# Mutating a nanobody against a DUF1905 domain-containing protein

Target, a DUF1905 domain-containing protein: MAQKIIAKIRTKLQIGTGKGAWTYIVWDGVADAFGTRQPVKVRGKIDGQLFENSFLPVKDGTHLLGVNAKTRKAIKKEAGDEVSVEIYERI

Starting nanobody (numbered sequentially, not by an antibody scheme): QLQLVESGGGLVQAGGSLRLSCTASGFGRTAGWFRQGPGKEREFVASIIVRSGSTYYADSVKGRFTISRDNAKNTLYLQMNSLKSEDTAVYYCATTEVYYSHTILEEDVDYWGKGTRVTVSS

Predicted structure:
Amino acid sequence: MAQKIIAKIRTKLQIGTGKGAWTYIVWDGVADAFGTRQPVKVRGKIDGQLFENSFLPVKDGTHLLGVNAKTRKAIKKEAGDEVSVEIYERI
Amino acid sequence: QLQLVESGGGLVQAGGSLRLSCTASGFGRTAGWFRQGPGKEREFVASIIVRSGSTYYADSVKGRFTISRDNAKNTLYLQMNSLKSEDTAVYYCATTEVYYSHTILEEDVDYWGKGTRVTVSS
């Protein structure tokens, strides 16, 4: 049975400024997809690599999702590179 | 059950313009246009994220076609300018509940219109 997909997002990896900055993606569709502006933990794939992580809200109504170093190494991408993200479910 | 009805197709000379409309009872999270030319597979043309209004275009139509939506009328538009013979096709309105921030994949489309024919003559 095929996995139901909630969203397919193509976006660039971004990195914050300063020391200890983290790499993330931005998505403005969390409230529409899940009916909340609170944190939303999801299961999905980034460039085919499985992940589970939380979309964390910011004031402009969008959410940020961290993309850790293990995942970035697996997909061979870094900040500035475009990734394809599939969101399957909220957990 | 959603119904999508396209209109505005017809015969137009190369270099001309045409505006397609798609009226629907509603749209999913992403709406767009596909086309199928003679002897070709159906291909993506343009899409719009219903909530945000963000748009995406196939390379072959960038700068010539503009997708837009009238939220109050539940109507999707495709403004086609600088038409070429290669744009000759049946144009289909499409919508999906999947949020796409890029090209819509045909297999993820939930609802299709019946199509409206556009013929570009030289």
């Amino acid at each position: 049975m095929a996995q139901k997909i909630i969203a397919k997002i193509r976006t660039k990896l971004q990195i914050g400024t300063g020391k200890g900055a983290w790499t993330y993606i931005v998505w403005d569709g969390v409230a529409d997809a899940f009916g909340t502006r609170q944190p939303v933990k999801v299961r999905g794939k980034i460039d085919g690599q499985l992940f589970e992580n939380s979309f964390l809200p910011v004031k402009d109504g969008t959410h940020l999702l961290g993309v850790n170093a293990k995942t970035r190494k697996a997909i061979k991408k870094e900040a500035g590179d475009e990734v394809s993200v599939e969101i399957y479910e909220r957990i | 059950q959603l119904q999508l009805v396209e209109s505005g197709g017809g015969l137009v000379q190369a270099g001309g313009s045409l505006r397609l409309s798609c009226t629907a009872s509603g749209f999913g999270r992403t709406a767009g246009w596909f086309r199928q030319g003679p002897g070709k597979e159906r291909e993506f043309v343009a899409s719009i994220i219903v909530r945000s209004g963000s748009t995406y275009y196939a390379d072959s139509v960038k700068g010539r076609f503009t997708i837009s939506r009238d939220n109050a009328k539940n109507t999707l538009y495709l403004q086609m300018n600088s038409l070429k013979s290669e744009d000759t096709a049946v144009y289909y309105c499409a919508t999906t509940e999947v949020y796409y921030s890029h090209t819509i994949l045909e297999e993820d489309v939930d609802y299709w219109g019946k199509g409206t024919r556009v013929t570009v003559s030289s």

All structures and binding effects described here were predicted by computation, not measured.

## Trial 1: Leu105Glu

Leu105Glu was predicted to be advantageous, and the variant became the current lead. The leucine had only grazed target Lys8, whereas the glutamate lay against that lysine and formed a salt bridge with it. Pairing opposite charges probably outweighed the loss of a hydrogen bond from nanobody Tyr100 to the same lysine.

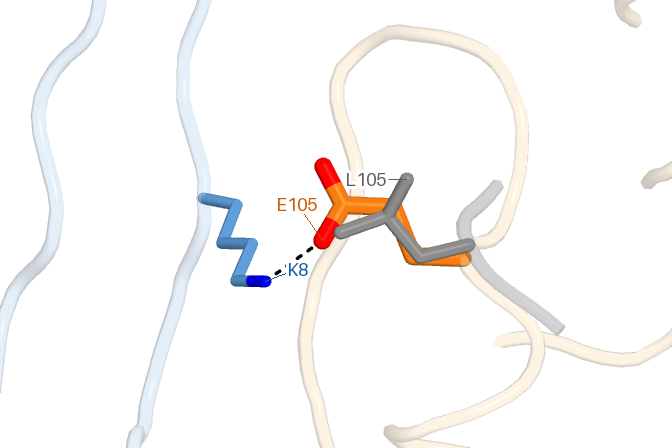
Leu105Glu beside target Lys8, with the old side chain in gray, the new one in orange and the target residue in blue. These views use one predicted model apiece and draw its polar contacts as dashes; the text counts only contacts that most of the models share.

## Trial 2: Tyr100Phe

Tyr100Phe was predicted to be tolerated, with no clear gain or loss, and was not adopted. Either ring rested against target Lys8, and nanobody Glu105 gained a salt bridge with target Arg10. The tyrosine had already lost its hydrogen bond, which may explain why its hydroxyl was dispensable.

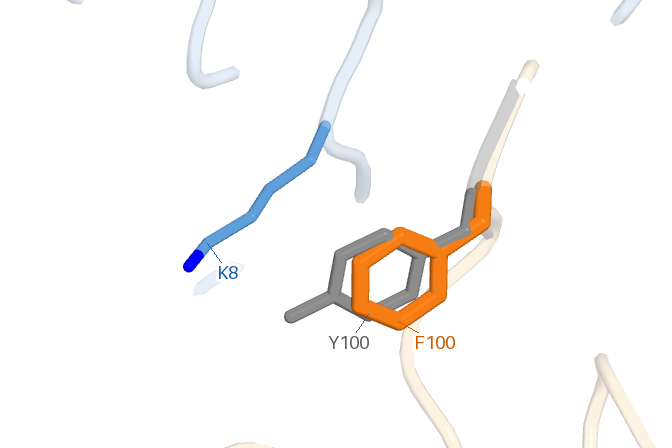
Tyr100Phe next to target Lys8.

## Trial 3: Ile49Thr/Glu97Asp/Tyr100Phe

The calculation favored Ile49Thr/Glu97Asp/Tyr100Phe, and all three mutations joined Glu105 in the current lead. Ile49 had made no consistent contact, while Thr49 brushed target Asp32. Asp97 kept a marginal contact with target Ile6 and added one with Lys4, and Phe100 stayed against target Lys8.

Elsewhere, nanobody Ser52 gained a backbone hydrogen bond to target Asp32 and Val98 met target Ile6, although the salt bridges from Arg51 to target Asp32 and Glu105 to target Lys8 disappeared. Since Tyr100Phe alone had been neutral, the gain probably involved one or both of its companions.

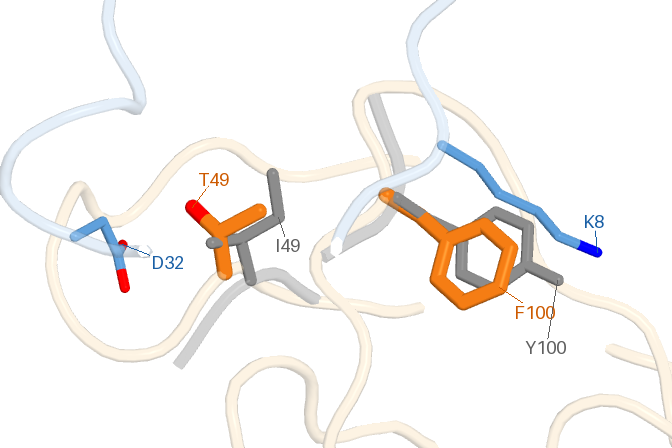
Tyr100Phe and Ile49Thr with target Lys8 and Asp32.

## Trial 4: Arg51Asn/Val98Trp/Tyr99Ile

Arg51Asn/Val98Trp/Tyr99Ile was predicted to be severely damaging and was discarded. The variant could not be placed reliably on the target, so only the old contacts offered clues. Arg51 had rested on target Asp32, and Val98 on target Ile5, Ile6 and Ala7. Tyr99 had paired its backbone with target Ile6 and Lys8, contacted Ala7, Trp27 and Gly29, and hydrogen-bonded to Asp28. Enlarging the valine while removing the neighboring ring may have disrupted this strand pairing.

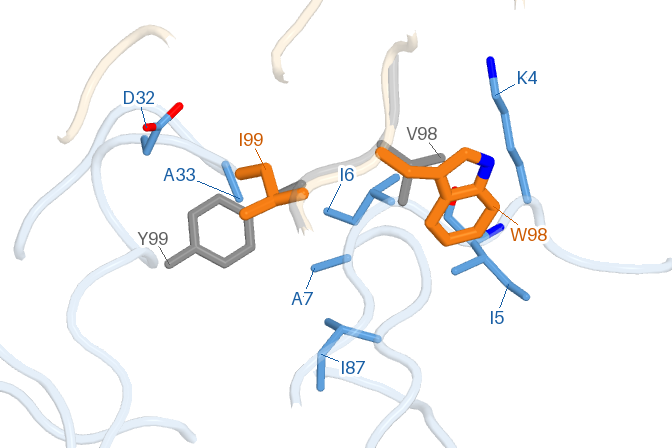
Tyr99Ile and Val98Trp, overlaid on the current lead's pose, near target Ile5, Ile6, Ala7, Asp32 and Ala33.

## Trial 5: Arg29Lys/Arg51Ser

Arg29Lys/Arg51Ser was strongly favored by the calculation, and both mutations entered the current lead. Arg29 had touched target Ala33 and hydrogen-bonded to its backbone, but Lys29 made no lasting contact. Where Arg51 had merely leaned on Asp32 in the target helix, Ser51 formed a hydrogen bond.

Nanobody Tyr99 exchanged target Gly29 for Ala33, and the contacts gained by Ser52 and Val98 in trial 3 were lost. A short hydroxyl donor may have suited the aspartate better than a long, flexible arginine, though the two mutations' contributions were not separated.

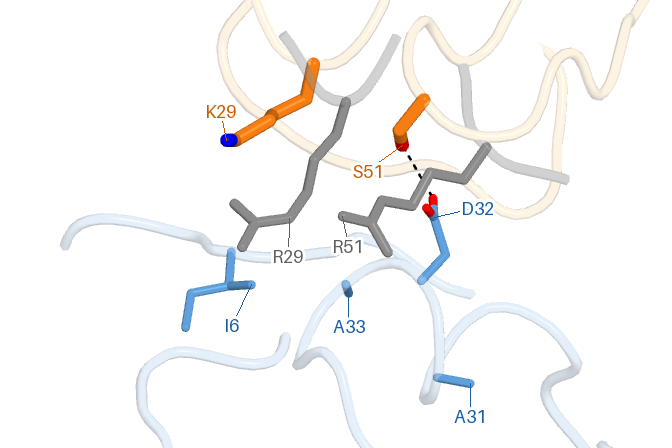
Arg51Ser and Arg29Lys with target Ile6, Ala31, Asp32 and Ala33.

## Trial 6: Ser101Val

The calculation strongly disfavored Ser101Val, so serine stayed. Ser101 had paired its backbone with target Lys8, touched Ile9 and hydrogen-bonded to the backbone of Arg10. Valine paired with the backbones of both target Lys8 and Arg10 and reached Trp27 as well as Ile9, while nanobody Tyr99 gained contacts with target Asp32. These added contacts did not explain the loss. The serine hydroxyl may have mattered, or a branched side chain may have fitted poorly.

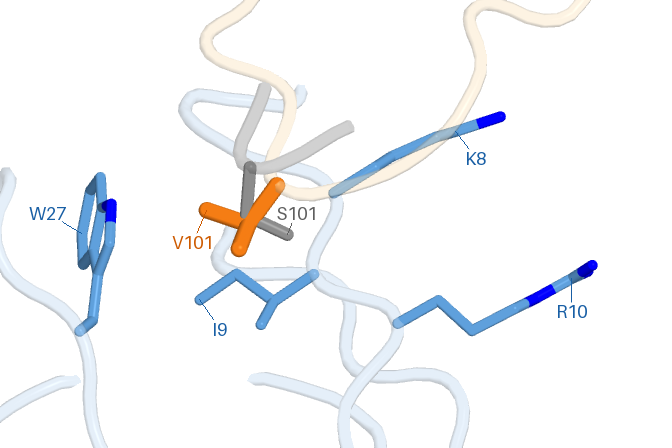
Ser101Val among target Lys8, Ile9, Arg10 and Trp27.

## Trial 7: Thr49Ile/Ser101Thr

Thr49Ile/Ser101Thr was predicted to be damaging and was set aside. Ile49 gave up the light contact with target Asp32, while Thr101 reproduced the serine's interactions. Nanobody His102 lost target Ile9, although Glu105 regained its salt bridge with target Lys8 and Tyr99 hydrogen-bonded to target Asp32. Threonine branches like valine, so crowding at position 101 was plausible, but the reversion at 49 could also have contributed.

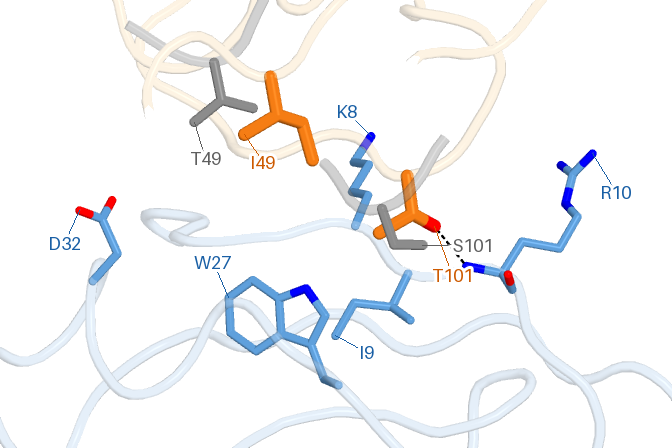
Ser101Thr and Thr49Ile with target Lys8, Ile9, Arg10, Trp27 and Asp32.

## Trial 8: Ser51Gly

Ser51Gly was disfavored by the calculation and was not kept. Glycine lost the hydrogen bond to target Asp32 and scarcely reached that residue. New hydrogen bonds to the aspartate from nanobody Ser52 and Tyr99 apparently did not compensate. This single mutation suggested that the serine offered more than small size, most likely through its hydroxyl.

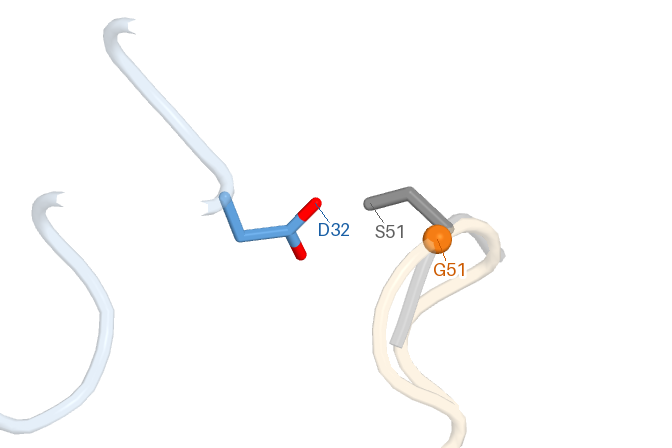
Ser51Gly beside target Asp32.

## Trial 9: Val98Trp/His102Asp

Predicted to be highly damaging, Val98Trp/His102Asp left the current lead unchanged. No trustworthy binding geometry emerged. Val98 had sat against target Ile5 and Ala7, and His102 along target Lys8, Ile9 and Arg10. Tryptophan may have been too large for the first site, or aspartate too short to cover the second. As in trial 4, the effect of the tryptophan was not isolated.

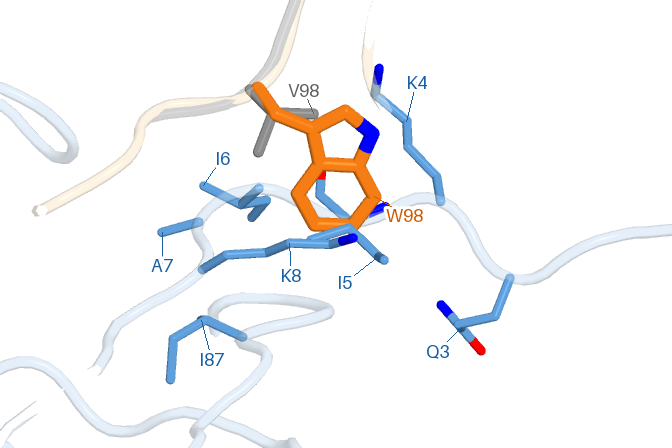
Val98Trp, superimposed on the current lead's pose, with target Gln3 through Lys8 and Ile87.

## Trial 10: Phe100Asp/His102Glu

Phe100Asp/His102Glu was heavily disfavored by the calculation and was dropped. The modelled complex was too uncertain to assign contacts. Acids might seem natural partners for target Lys8 and Arg10, but these replaced two rings that had lain against that stretch of strand. Lysine and arginine have long hydrocarbon stems, and covering them may have mattered more here than matching their charges.

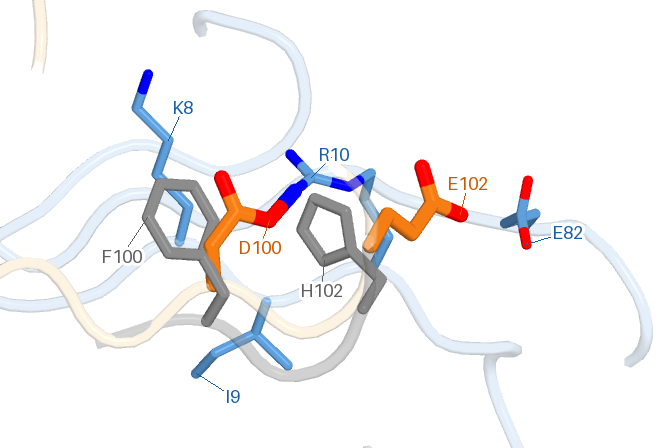
His102Glu and Phe100Asp with target Lys8, Ile9, Arg10 and Glu82.

## Trial 11: Phe100Leu

Phe100Leu was predicted to be very damaging, and phenylalanine was retained. Leucine still contacted target Lys8, but nanobody His102 lost its contact with target Ile9. Because tyrosine and phenylalanine had been interchangeable in trial 2, the position appeared to need a flat aromatic face against the lysine, which hydrophobicity alone could not replace.

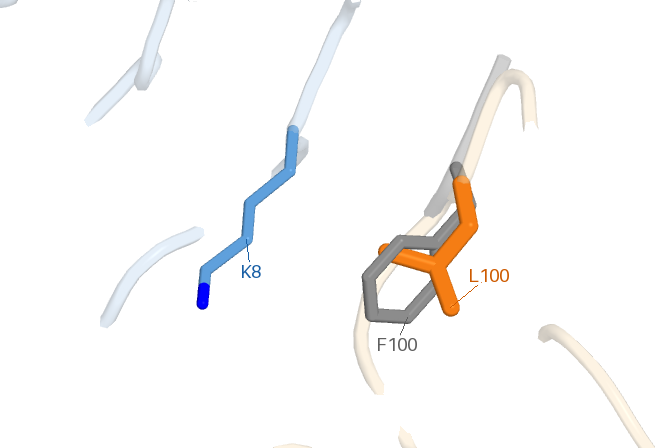
Phe100Leu next to target Lys8.

## Trial 12: Ser52Thr/Asp97Thr

The calculation sharply disfavored Ser52Thr/Asp97Thr, and neither mutation was kept. In the current lead, Asp97 formed a salt bridge with Lys4 in a target loop, whereas neutral Thr97 only skimmed target Ile6. Thr52 lost the serine's faint contact with target Asp32, which nanobody Tyr99 now engaged. The missing charge pair was a likely cause, though branching at position 52 could not be excluded.

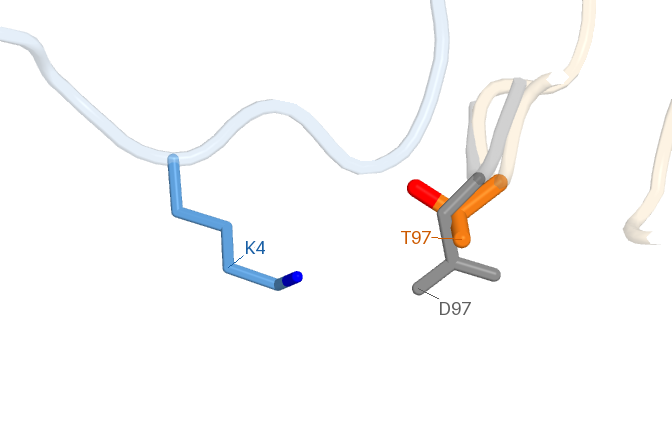
Asp97Thr beside target Lys4.

## Trial 13: Ser51Arg/Val98Ile/Phe100Tyr

Ser51Arg/Val98Ile/Phe100Tyr was predicted to be severely damaging and was rejected. Arg51 lay against target Asp32 but hydrogen-bonded to the backbone of Ala31 instead. Ile98 and Tyr100 kept their predecessors' contacts, and nanobody Ser52 and Tyr99 gained some, so the contacts gave no clear account of so large a loss. Trials 2 and 5 made the arginine a likelier cause than the tyrosine, but extra bulk at 98 was also possible.

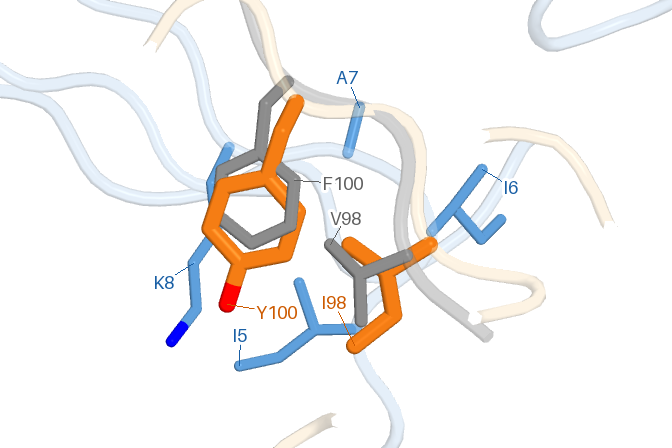
Val98Ile and Phe100Tyr along target Ile5, Ile6, Ala7 and Lys8.

## Trial 14: Ser51His/His102Tyr

Ser51His/His102Tyr was disfavored by the calculation, and the current lead stood. His51 spread over target Asp28, Gly29 and Asp32, with its hydrogen bond going to Asp28 rather than Asp32. Tyr102 covered the same target residues as histidine, and nanobody Tyr99 added hydrogen bonds to target Asp32 and Ala33. Broader contact thus brought no predicted benefit.

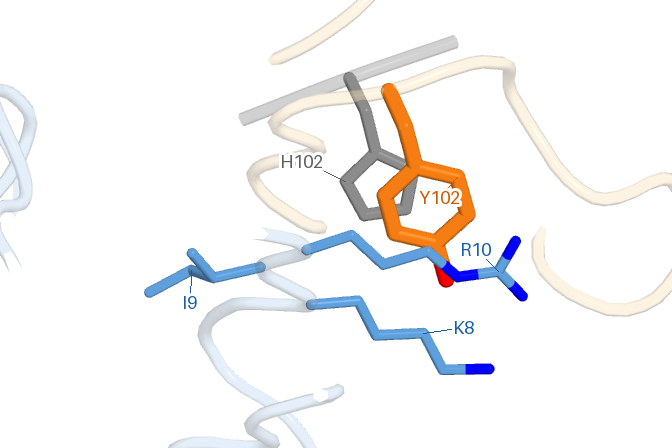
His102Tyr, from the double mutant, with target Lys8, Ile9 and Arg10.

## Trial 15: His102Tyr

On its own, His102Tyr was predicted to be damaging and was not adopted. Both rings lay along target Lys8, Ile9 and Arg10, and nanobody Asp108 gained packing against target Lys8, so the contacts left the loss unexplained. The smaller imidazole may simply have fitted better. This mutation could have accounted for trial 14, leaving the effect of His51 unresolved.

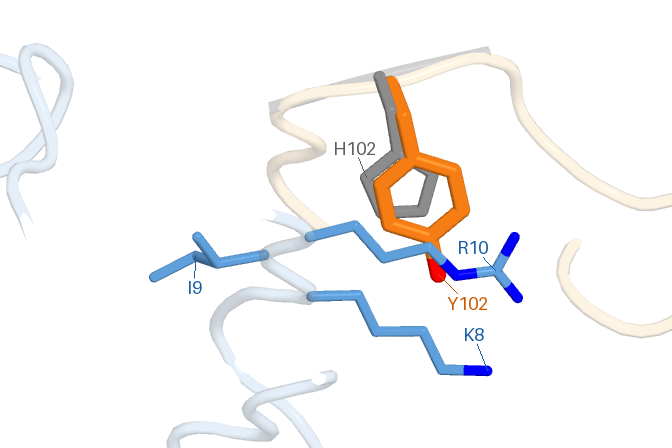
His102Tyr alone with target Lys8, Ile9 and Arg10.

## Trial 16: Asp97Glu/Val98Arg/Phe100Glu

Asp97Glu/Val98Arg/Phe100Glu was strongly disfavored by the calculation and was discarded. Its position on the target could not be established. The mutations lengthened the acid that had paired with target Lys4, put a charge where valine had met nonpolar target Ile5 and Ala7, and removed the ring from target Lys8. Any of these could have contributed.

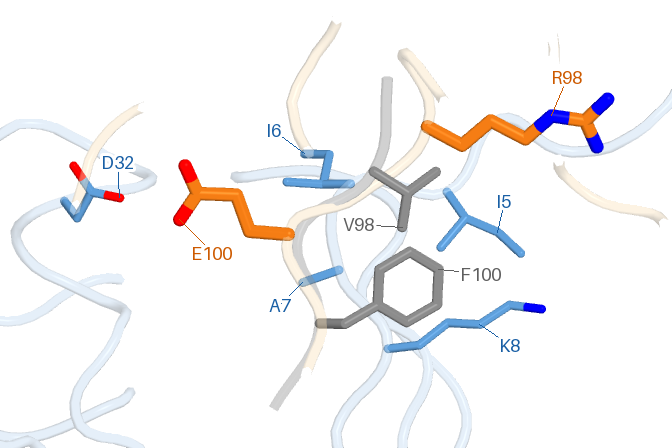
Val98Arg and Phe100Glu, overlaid on the current lead's pose, with target Ile5 through Lys8 and Asp32.

## Trial 17: Ser51Gly/Tyr99Asp/Phe100Ser

Ser51Gly/Tyr99Asp/Phe100Ser was predicted to be highly damaging and was not carried forward. It yielded no dependable model of the complex. Ser51Gly had already been unfavorable alone. In addition, small polar residues replaced Tyr99, which had contacted target Ile6, Ala7, Trp27 and Ala33, and Phe100, which had covered target Lys8. Much of the nonpolar packing was probably lost.

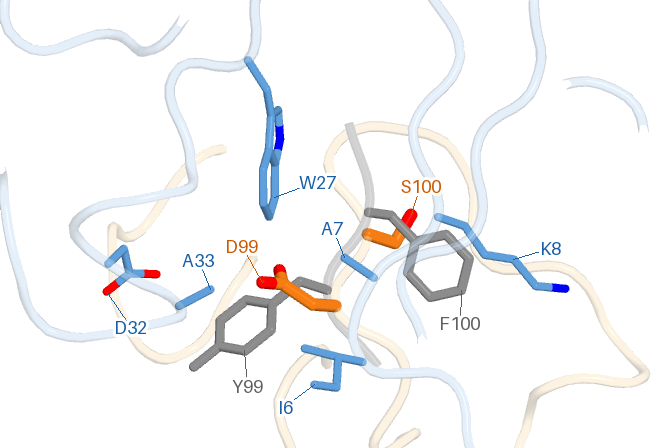
Tyr99Asp and Phe100Ser, superimposed on the current lead's pose, with target Ile6, Ala7, Lys8, Trp27, Asp32 and Ala33.

## Arg29Lys/Ile49Thr/Arg51Ser/Glu97Asp/Tyr100Phe/Leu105Glu

The best design overall arose in trial 5 and carried the mutations of trials 1, 3 and 5. The calculation favored it greatly over the starting nanobody, and its interface was modelled with confidence.

Final sequence: QLQLVESGGGLVQAGGSLRLSCTASGFGKTAGWFRQGPGKEREFVASITVSSGSTYYADSVKGRFTISRDNAKNTLYLQMNSLKSEDTAVYYCATTDVYFSHTIEEEDVDYWGKGTRVTVSS

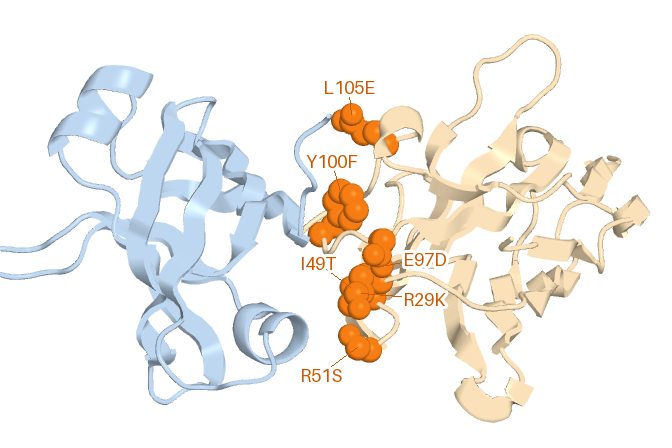
The whole final complex, with the target in pale blue, the nanobody in pale orange and side chains that differ from the start as orange spheres.

The predictions favored a nanobody whose residues 97 to 102 ran along target Lys4 to Arg10, held by backbone hydrogen bonds from Tyr99 and Ser101. Single mutations supported an aromatic ring at 100 against target Lys8, serine over valine at 101, and histidine over tyrosine at 102. Combined mutations suggested, less firmly, an acid at 97 for target Lys4, a compact hydrophobic residue at 98 for target Ile5 and Ala7, and tyrosine at 99 reaching target Trp27 and Ala33.

Around this core, the favored design used a small hydrogen-bond donor, Ser51, for target Asp32, and two acids, Glu105 and Asp108, for target Arg10 and Lys8, respectively. The predictions disfavored variants with larger residues at 98, branching at 101, or acids in place of the rings at 99, 100 and 102. They favored negative charge flanking the paired strand, with closely fitting, largely uncharged side chains along it.